Side-chain swaps in an antibody Fv modelled against a DUF1127 protein

The starting design was an antibody Fv that sat against the helices of a DUF1127 domain-containing protein from Rhodobacterales, mainly through its heavy chain (HC), with a smaller contribution from its light chain (LC). All structures and changes in binding described here were computed, and none was measured.

Target: MACATNIHSPQARAADRLAAWWDTLQEAINRRLMMRRTVRELNQLSDRELSDLGIARYEIRRIAWHAAYGK

Starting design: VH: QVQLQQSGAELVKPGASVKLSCTPSGFDITKKSIQWVKQRPEQGLEWIGRIVPRYDYTKYDPKFQGKATITADTSSNTAYLQLSSLTSEDTAVYYCASYRRDPETDEILGYWGQGTTVTVSS VL: DIEMTQSPSSLGVSVGEKVTMSCKSSQNLFDSSLNKNELAWYQQKPGQSPKLLIYWASTRASGVPDRFTGTGSGTDFTLTISSVKAEDLAVYYCQQDLNGTITFGAGTKLELK

A model of the two together, with the target as the first chain:
């Protein structure tokens, strides 16, 4: 902890901000990919398969959004 | 043979919370939805909500928003109903239910748990 | 949103009698994507869990005797028992499952005279 490089340097603060930005970007990409995969999966189900899951076809995008972004 | 096994009876005090469980045998909950239904003594059936465990998607009757929380643990094949801020109005039998459609015969087989009695007493 | 009204609330019958009971919904229950009415009937005997009798308004569930008949469409539905047996004494509930929400009727109690 005390050996953190250049804690007060502009370069160290910039590196910390870039790492945080990369983590945020990577999470956003992962959530979008999950939403797209979920929409694709649910759209491929027949009306009967959706009914077995208790899902209406018009709910597909809402469910996919929830799976990716909601809690 | 499919069975929905529910947890045992609960005697709880007003203001407390309780968490009920529902474990199917004979099917994977990630392939079905699980419904929760309330029945007060000598009263009719009230739908609380459902969960689609595969997507952790829940939908509630507005009357139960803030009262009920439905969850599932797919690794244990178990759905849960949590009731908060219990009052005498929450004294009831609580059922879980699920439906299975046979794709070849187009029949729907309905499965209900045995029910869990929750008694809220001072 | 969708209200389900059952009538009568109770019905006294003799064994062997034909009985009918009504269920009306506040909205049309026809689901065009399934081409089915999303209406079910349940039987609940004292101290037991509900049992599915009829789904899609008129289709008998597996193992349900053919004396039970569901009819109707849209907003008006009827359950008929052609010849009541003692074992049919129960409360009967209708239930809608349109648009991902479920509503039960208040029930019709079938009793011996």
């Amino acid at each position: 902890m005390a050996c953190a490089t250049n804690i007060h340097s502009p370069q160290a603060r910039a590196a910390d901000r870039l790492a945080a930005w990369w983590d945020t970007l990577q999470e956003a990409i992962n959530r979008r990919l999950m939403m797209r995969r979920t929409v694709r999966e649910l759209n491929q189900l027949s009306d009967r398969e959706l009914s077995d899951l208790g899902i209406a076809r018009y709910e597909i995008r809402r469910i996919a959004w929830h799976a990716a972004y909601g809690k | 043979q499919v069975q929905l096994q529910q947890s045992g009876a609960e005697l709880v005090k007003p203001g407390a919370s309780v968490k009920l469980s529902c474990t199917p045998s004979g099917f994977d909950i990630t392939k079905k939805s699980i419904q929760w239904v309330k029945q007060r003594p000598e009263q009719g059936l009230e739908w609380i909500g459902r969960i689609v465990p595969r997507y952790d998607y829940t939908k509630y009757d507005p009357k139960f928003q803030g009262k009920a929380t439905i969850t599932a643990d797919t690794s244990s094949n178990t759905a849960y109903l949590q009731l908060s801020s219990l009052t005498s109005e929450d004294t009831a039998v609580y059922y879980c239910a699920s439906y299975r459609r046979d794709p070849e015969t187009d029949e729907i087989l309905g499965y209900w748990g045995q029910g869990t009695t929750v008694t809220v007493s001072s | 949103d969708i209200e389900m009204t059952q009538s009568p609330s109770s019905l006294g019958v003799s064994v062997g009698e034909k009985v009918t009971m009504s269920c009306k919904s506040s909205q049309n229950l026809f689901d065009s994507s399934l081409n089915k009415n999303e209406l079910a009937w349940y039987q609940q005997k004292p101290g037991q869990s509900p049992k599915l009798l009829i789904y899609w308004a008129s289709t008998r569930a597996s193992g349900v005797p053919d004396r039970f008949t569901g009819t109707g469409s849209g907003t008006d539905f009827t359950l008929t028992i052609s010849s009541v047996k003692a074992e049919d004494l129960a409360v009967y509930y209708c239930q809608q499952d349109l648009n991902g929400t479920i509503t039960f009727g208040a029930g019709t109690k079938l009793e011996l005279k």

Binder residues are marked HC or LC and numbered sequentially along each chain; unmarked residues belong to the target. In CDR-H2, HC V52, HC Y55 and HC Y57 covered a largely hydrophobic surface that included L42, L53, I55 and I63. Around them, HC R54 and HC K59 formed salt bridges with E41 and E59, respectively. CDR-H3 met the charged pair R48 and D52, while the light chain touched D47, S51 and Y58. Each candidate was made from the best design so far, the incumbent, and compared with it.

The first candidate was HC K32->T + HC D56->T. The CDR-H1 lysine grazed D52 and L53, and the CDR-H2 aspartate made a backbone hydrogen bond to H66. Predicted binding was essentially unchanged, and the starting design was kept. HC T32 only brushed L53 and HC T56 had no lasting contact, suggesting that neither original side chain was essential.

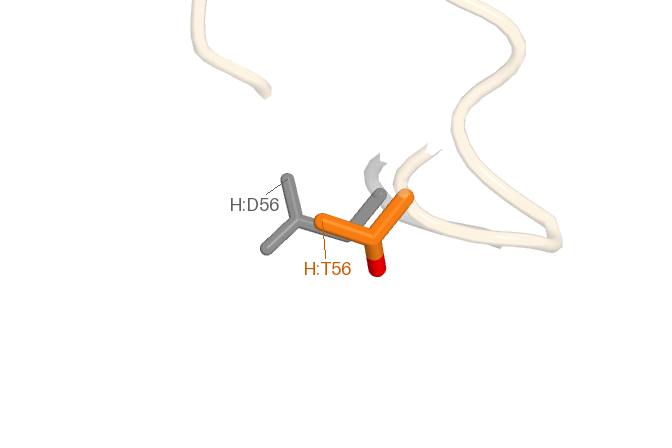
The HC D56->T site, with the old side chain gray and the new one orange; target residues, blue in close-ups, are too distant to appear. Throughout, dashed lines are the polar contacts of just the one model drawn; the text counts only contacts that most of the models share.

HC Y99->Q replaced a CDR-H3 tyrosine that had only marginal contact with D52. Predicted affinity increased, and the candidate became the incumbent. The glutamine made no steady target contact in this model, although LC S33 now rested against D47. The benefit may have been indirect, since contacts at the swapped position did not explain it.

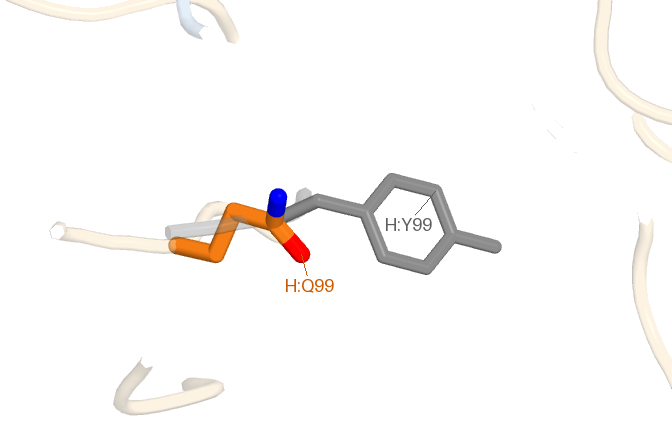
The HC Y99->Q site, with no target residue near enough to be drawn.

LC S33->A removed the hydroxyl from that CDR-L1 serine beside D47. The swap was predicted to be tolerated, without displacing the incumbent. Alanine scarcely reached D47, and a hydrogen bond from LC E38 to S51 disappeared, so these contacts probably contributed little.

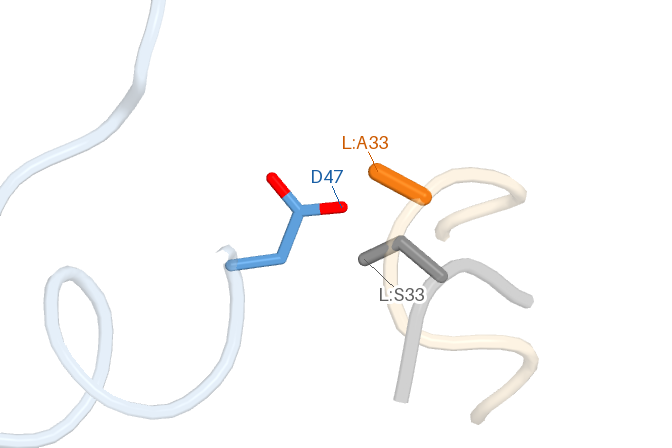
LC S33->A beside target residue D47.

HC Y57->W + HC R101->Y altered two loops. The CDR-H2 tyrosine lay against I55 and I63 and hydrogen-bonded to E59; the CDR-H3 arginine formed a salt bridge with D52 but also pressed against the similarly charged R48. The modelled interface improved, and both swaps were carried forward. HC W57 packed against R62, I63 and H66, while HC Y101 contacted R48 and D52, with a hydrogen bond to the former and a backbone hydrogen bond to the latter. Some packing against E41, D47 and S51 was lost elsewhere. The broader ring or relief of charge repulsion could have helped, but their effects were not separated.

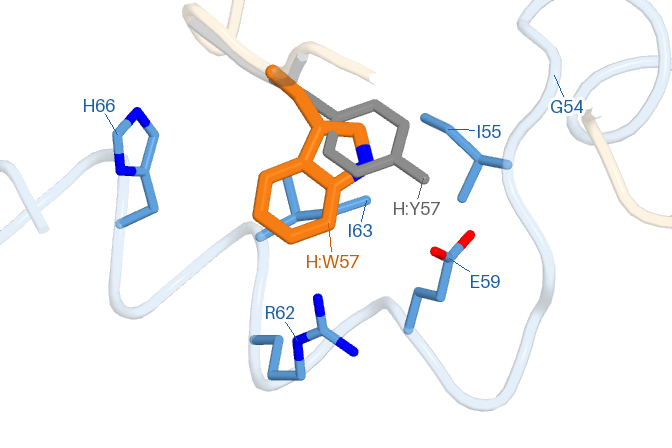
HC Y57->W among target residues I55, E59, R62, I63 and H66.

HC R54->T + HC Y55->D replaced both CDR-H2 partners of E41. The arginine supplied a salt bridge, and the tyrosine a hydrogen bond along with packing against T38, L42 and I63. The pair was predicted to be severely damaging and was not retained. The candidate could not be placed reliably on the target. Plausibly, losing the ring and the positive charge while introducing a carboxylate near E41 spoiled both packing and charge pairing.

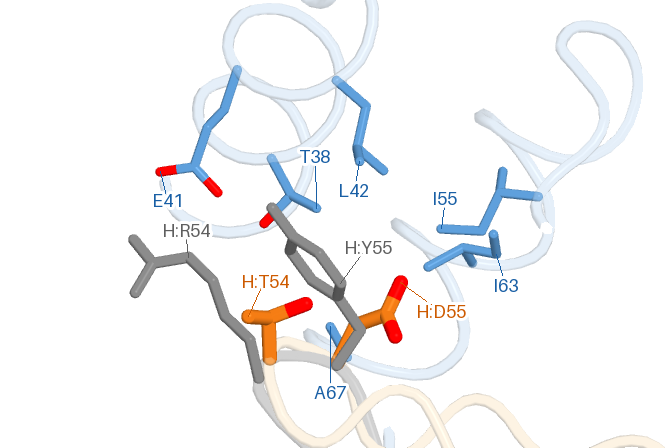
HC R54->T + HC Y55->D laid onto the earlier design's pose, with target residues T38, E41, L42 and I63.

HC Y55->M changed the same tyrosine alone, leaving its arginine neighbour in place. Predicted affinity decreased sharply, and the incumbent stood. Methionine still reached T38, L42 and I63 but offered no hydrogen bond to E41. Hydrophobic contact alone therefore seemed insufficient, with the hydroxyl, the rigid ring or both likely to matter.

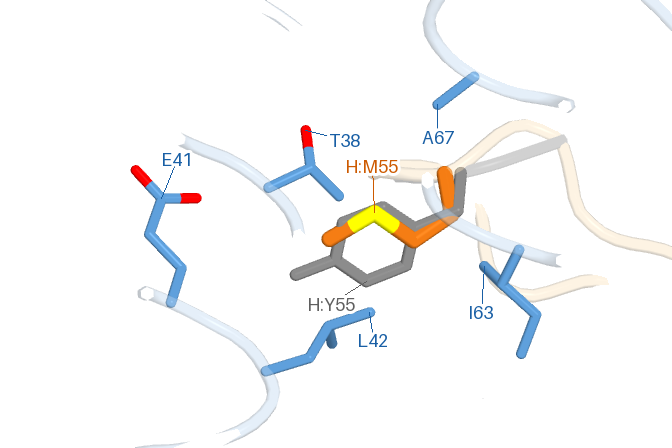
HC Y55->M with target residues T38, E41, L42, I63 and A67.

In HC W57->M, a flexible side chain replaced the indole lying across R62, I63 and H66. The modelled interface deteriorated greatly, so the tryptophan stayed. No dependable binding geometry emerged. Because both tyrosine and tryptophan had supported a defined interface, this position probably needed a flat aromatic face.

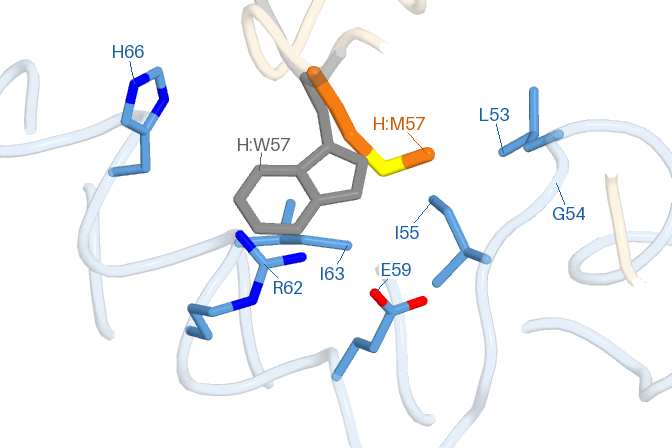
HC W57->M and nearby target residues, including R62, I63 and H66.

HC Y101->E put an acid in place of the tyrosine that contacted and hydrogen-bonded to both R48 and D52. Predicted binding was about the same, and the swap was not adopted. Glutamate formed a salt bridge with R48 but lost the D52 contacts, while LC E38 gained a hydrogen bond to S51. The gains and losses may have cancelled.

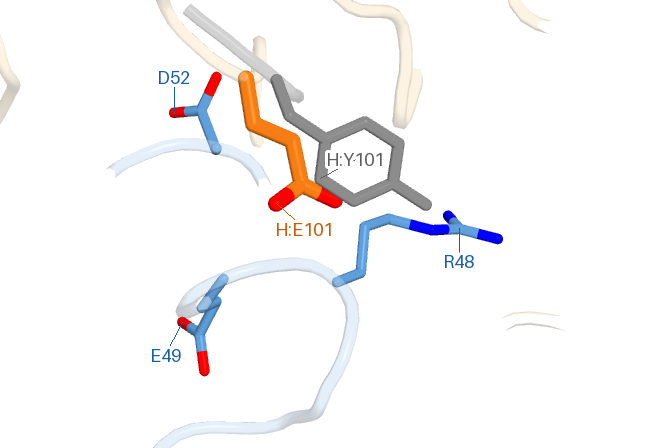
HC Y101->E next to target residues R48, E49 and D52.

HC Y101->F took only the hydroxyl from this tyrosine, a hydrogen-bonding partner of R48. The change was predicted to be tolerated but no better, leaving the incumbent in place. Phenylalanine kept the packing against R48 and the backbone bond to D52, and HC S33 gained a hydrogen bond to the D52 backbone. The lost bond to R48 appeared dispensable.

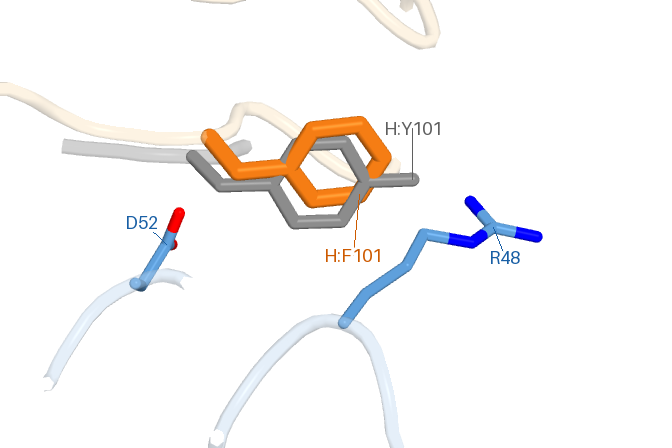
HC Y101->F with target residues R48 and D52.

The next candidate combined HC R100->K + HC Y101->N + LC G100->H. The arginine lightly touched D52, the tyrosine engaged R48 and D52, and the CDR-L3 glycine just reached G54. Predicted binding was greatly reduced, and the candidate was dropped. Its placement was too uncertain to assign contacts. Histidine may have crowded the target loop or strained a turn suited to glycine, but no single swap could be blamed.

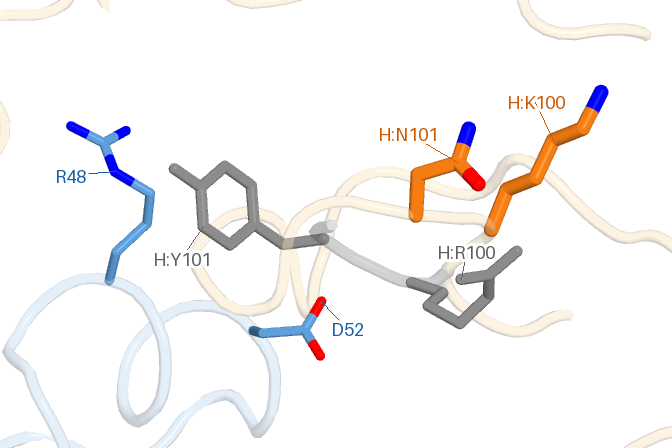
HC R100->K + HC Y101->N superimposed on the earlier design's pose, with target residues R48 and D52.

HC K32->Y exchanged the CDR-H1 lysine, which in this incumbent formed a salt bridge with D52. The swap was predicted to be advantageous and was carried forward. Tyrosine only skimmed L53, the salt bridge was gone, and HC Y101 ceased to pack against D52, so the contacts did not account for the gain. Together with the earlier threonine variant, this suggested that a positive charge was unnecessary here.

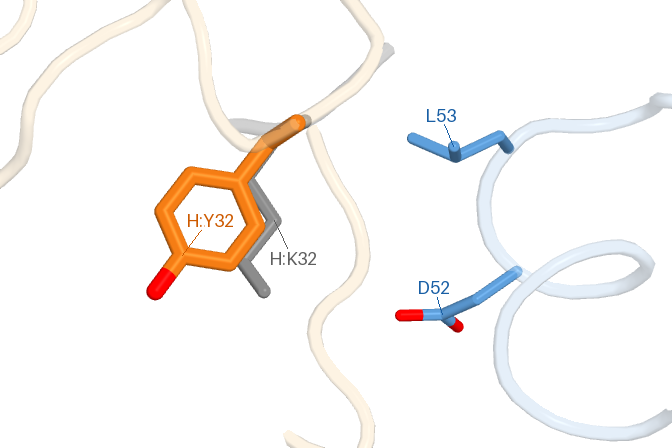
HC K32->Y near target residues D52 and L53.

HC S33->A + HC Y101->R + LC E38->M involved a CDR-H1 serine resting on L53, the tyrosine at R48 and D52, and a CDR-L1 glutamate now paired with R48. Predicted binding was roughly unchanged, and the incumbent remained. Alanine preserved the L53 contact, arginine formed a salt bridge with D52 while sitting near R48, and methionine grazed S51. HC D106 gained a salt bridge with R48, perhaps compensating for the lost glutamate, and LC L34 settled against S51.

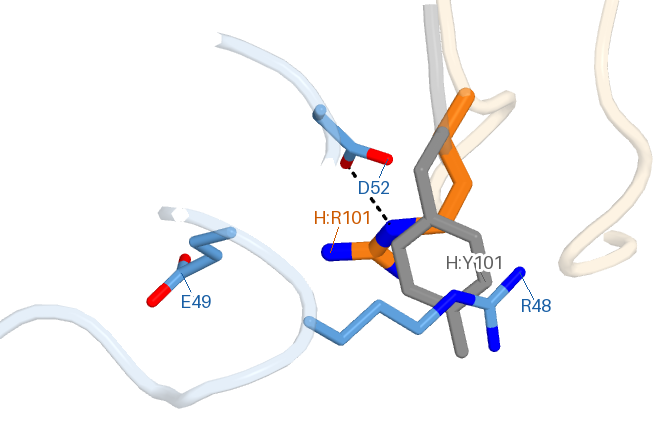
HC Y101->R alongside target residues R48, E49 and D52.

Another candidate carried HC R50->Y + HC Y55->V + HC Y101->R. HC R50 in CDR-H2 hydrogen-bonded to the backbone of L53 and G54, HC Y55 engaged T38, E41, L42 and I63, and HC Y101 met R48 and D52. Predicted affinity decreased steeply, and the set was discarded. HC Y50 still bonded to G54 and HC R101 paired with D52, but HC V55 reached only I63. Elsewhere, contacts with L53 and H66 were lost and those around R48 and S51 rearranged. The short valine was a likely cause, consistent with the other replacements of HC Y55, although it was not tested alone.

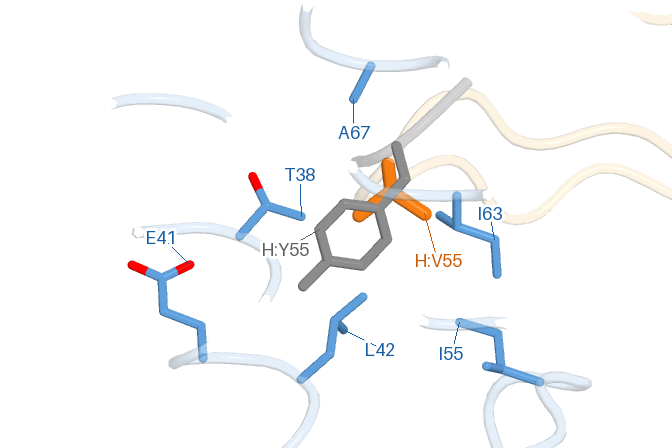
HC Y55->V facing target residues T38, E41, L42 and I63.

HC R100->L + HC Y101->R + HC G110->V lay entirely within CDR-H3. The arginine brushed D52, the tyrosine lay on R48 with a backbone bond to D52, and the glycine had no stable target contact. The modelled interface improved, making this candidate the incumbent. Neither leucine nor valine steadily touched the target, and HC R101 packed against R48. HC K59 gained a hydrogen bond to the G54 backbone, HC D106 a backbone hydrogen bond to R48, and LC S33 contact with D47, while LC E38 lost its salt bridge to R48. A change in loop conformation could explain these scattered effects, though no individual swap could be credited.

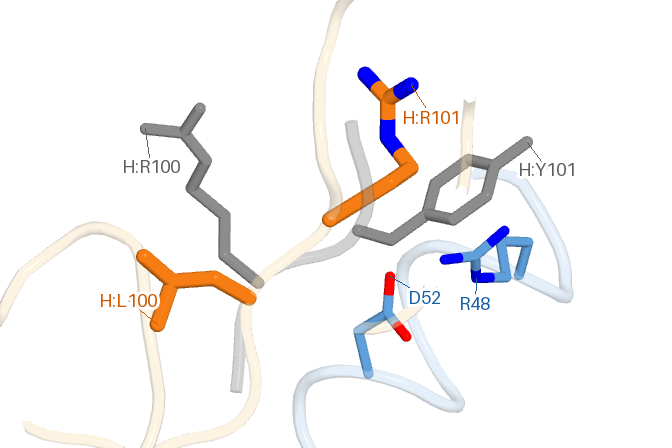
HC R100->L + HC Y101->R with target residues R48 and D52.

HC V52->K replaced the CDR-H2 valine seated against L53 and I55. It was predicted to be highly damaging, and the valine was retained. Modelling gave no trustworthy arrangement of the complex, probably because a long, charged side chain was difficult to accommodate against two hydrophobic residues.

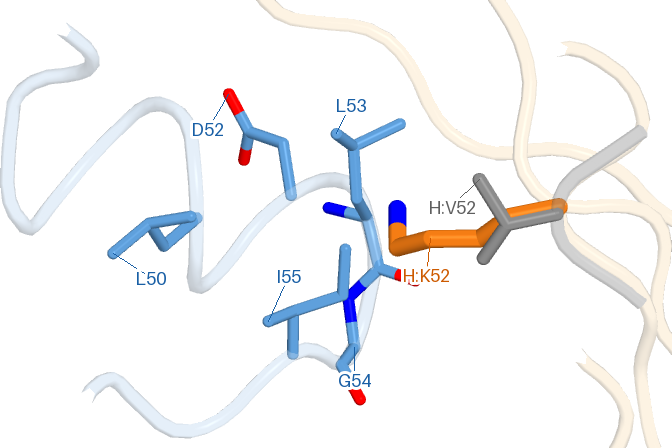
HC V52->K laid onto the earlier design's pose, with target residues L50, D52, L53, G54 and I55.

The best design overall carried HC K32->Y + HC Y57->W + HC Y99->Q + HC R100->L + HC G110->V, with HC R101 restored and the light chain unaltered. Its predicted binding was greatly improved over the start. The interface was modelled with confidence and included a hydrogen bond from HC Q99 to D52.

Final design: VH: QVQLQQSGAELVKPGASVKLSCTPSGFDITKYSIQWVKQRPEQGLEWIGRIVPRYDWTKYDPKFQGKATITADTSSNTAYLQLSSLTSEDTAVYYCASQLRDPETDEILVYWGQGTTVTVSS VL: DIEMTQSPSSLGVSVGEKVTMSCKSSQNLFDSSLNKNELAWYQQKPGQSPKLLIYWASTRASGVPDRFTGTGSGTDFTLTISSVKAEDLAVYYCQQDLNGTITFGAGTKLELK

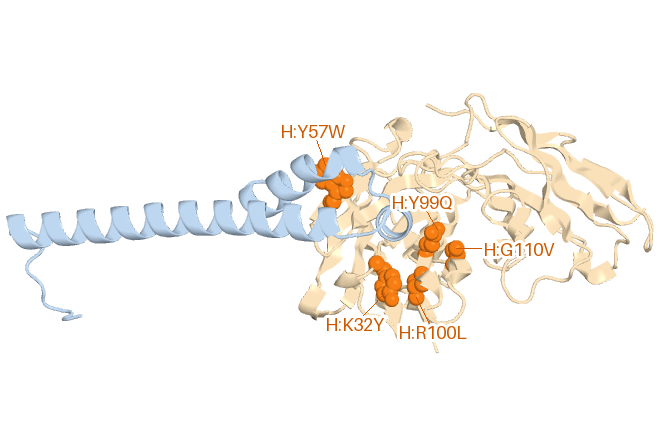
The whole final complex, with the target pale blue, the binder pale orange and side chains that differ from the start as orange spheres.

Against this target, the predictions favored an interface carried by CDR-H2: a compact hydrophobic residue at HC 52 for L53 and I55, tyrosine at HC 55 to cover T38, L42 and I63 while bonding to E41, and a broad aromatic at HC 57 for R62, I63 and H66. Basic residues at HC 54 and HC 59 complemented E41 and E59, though neither was tested alone. The region around R48 and D52 was more permissive, accepting aromatic, acidic or basic side chains at HC 101. The predictions also favored tyrosine at HC 32, glutamine at HC 99, and the combination of HC L100, HC R101 and HC V110, possibly through indirect effects. They argued most clearly against placing lysine at HC 52 or giving up the aromatic side chain at HC 55 or HC 57, even for hydrophobic methionine.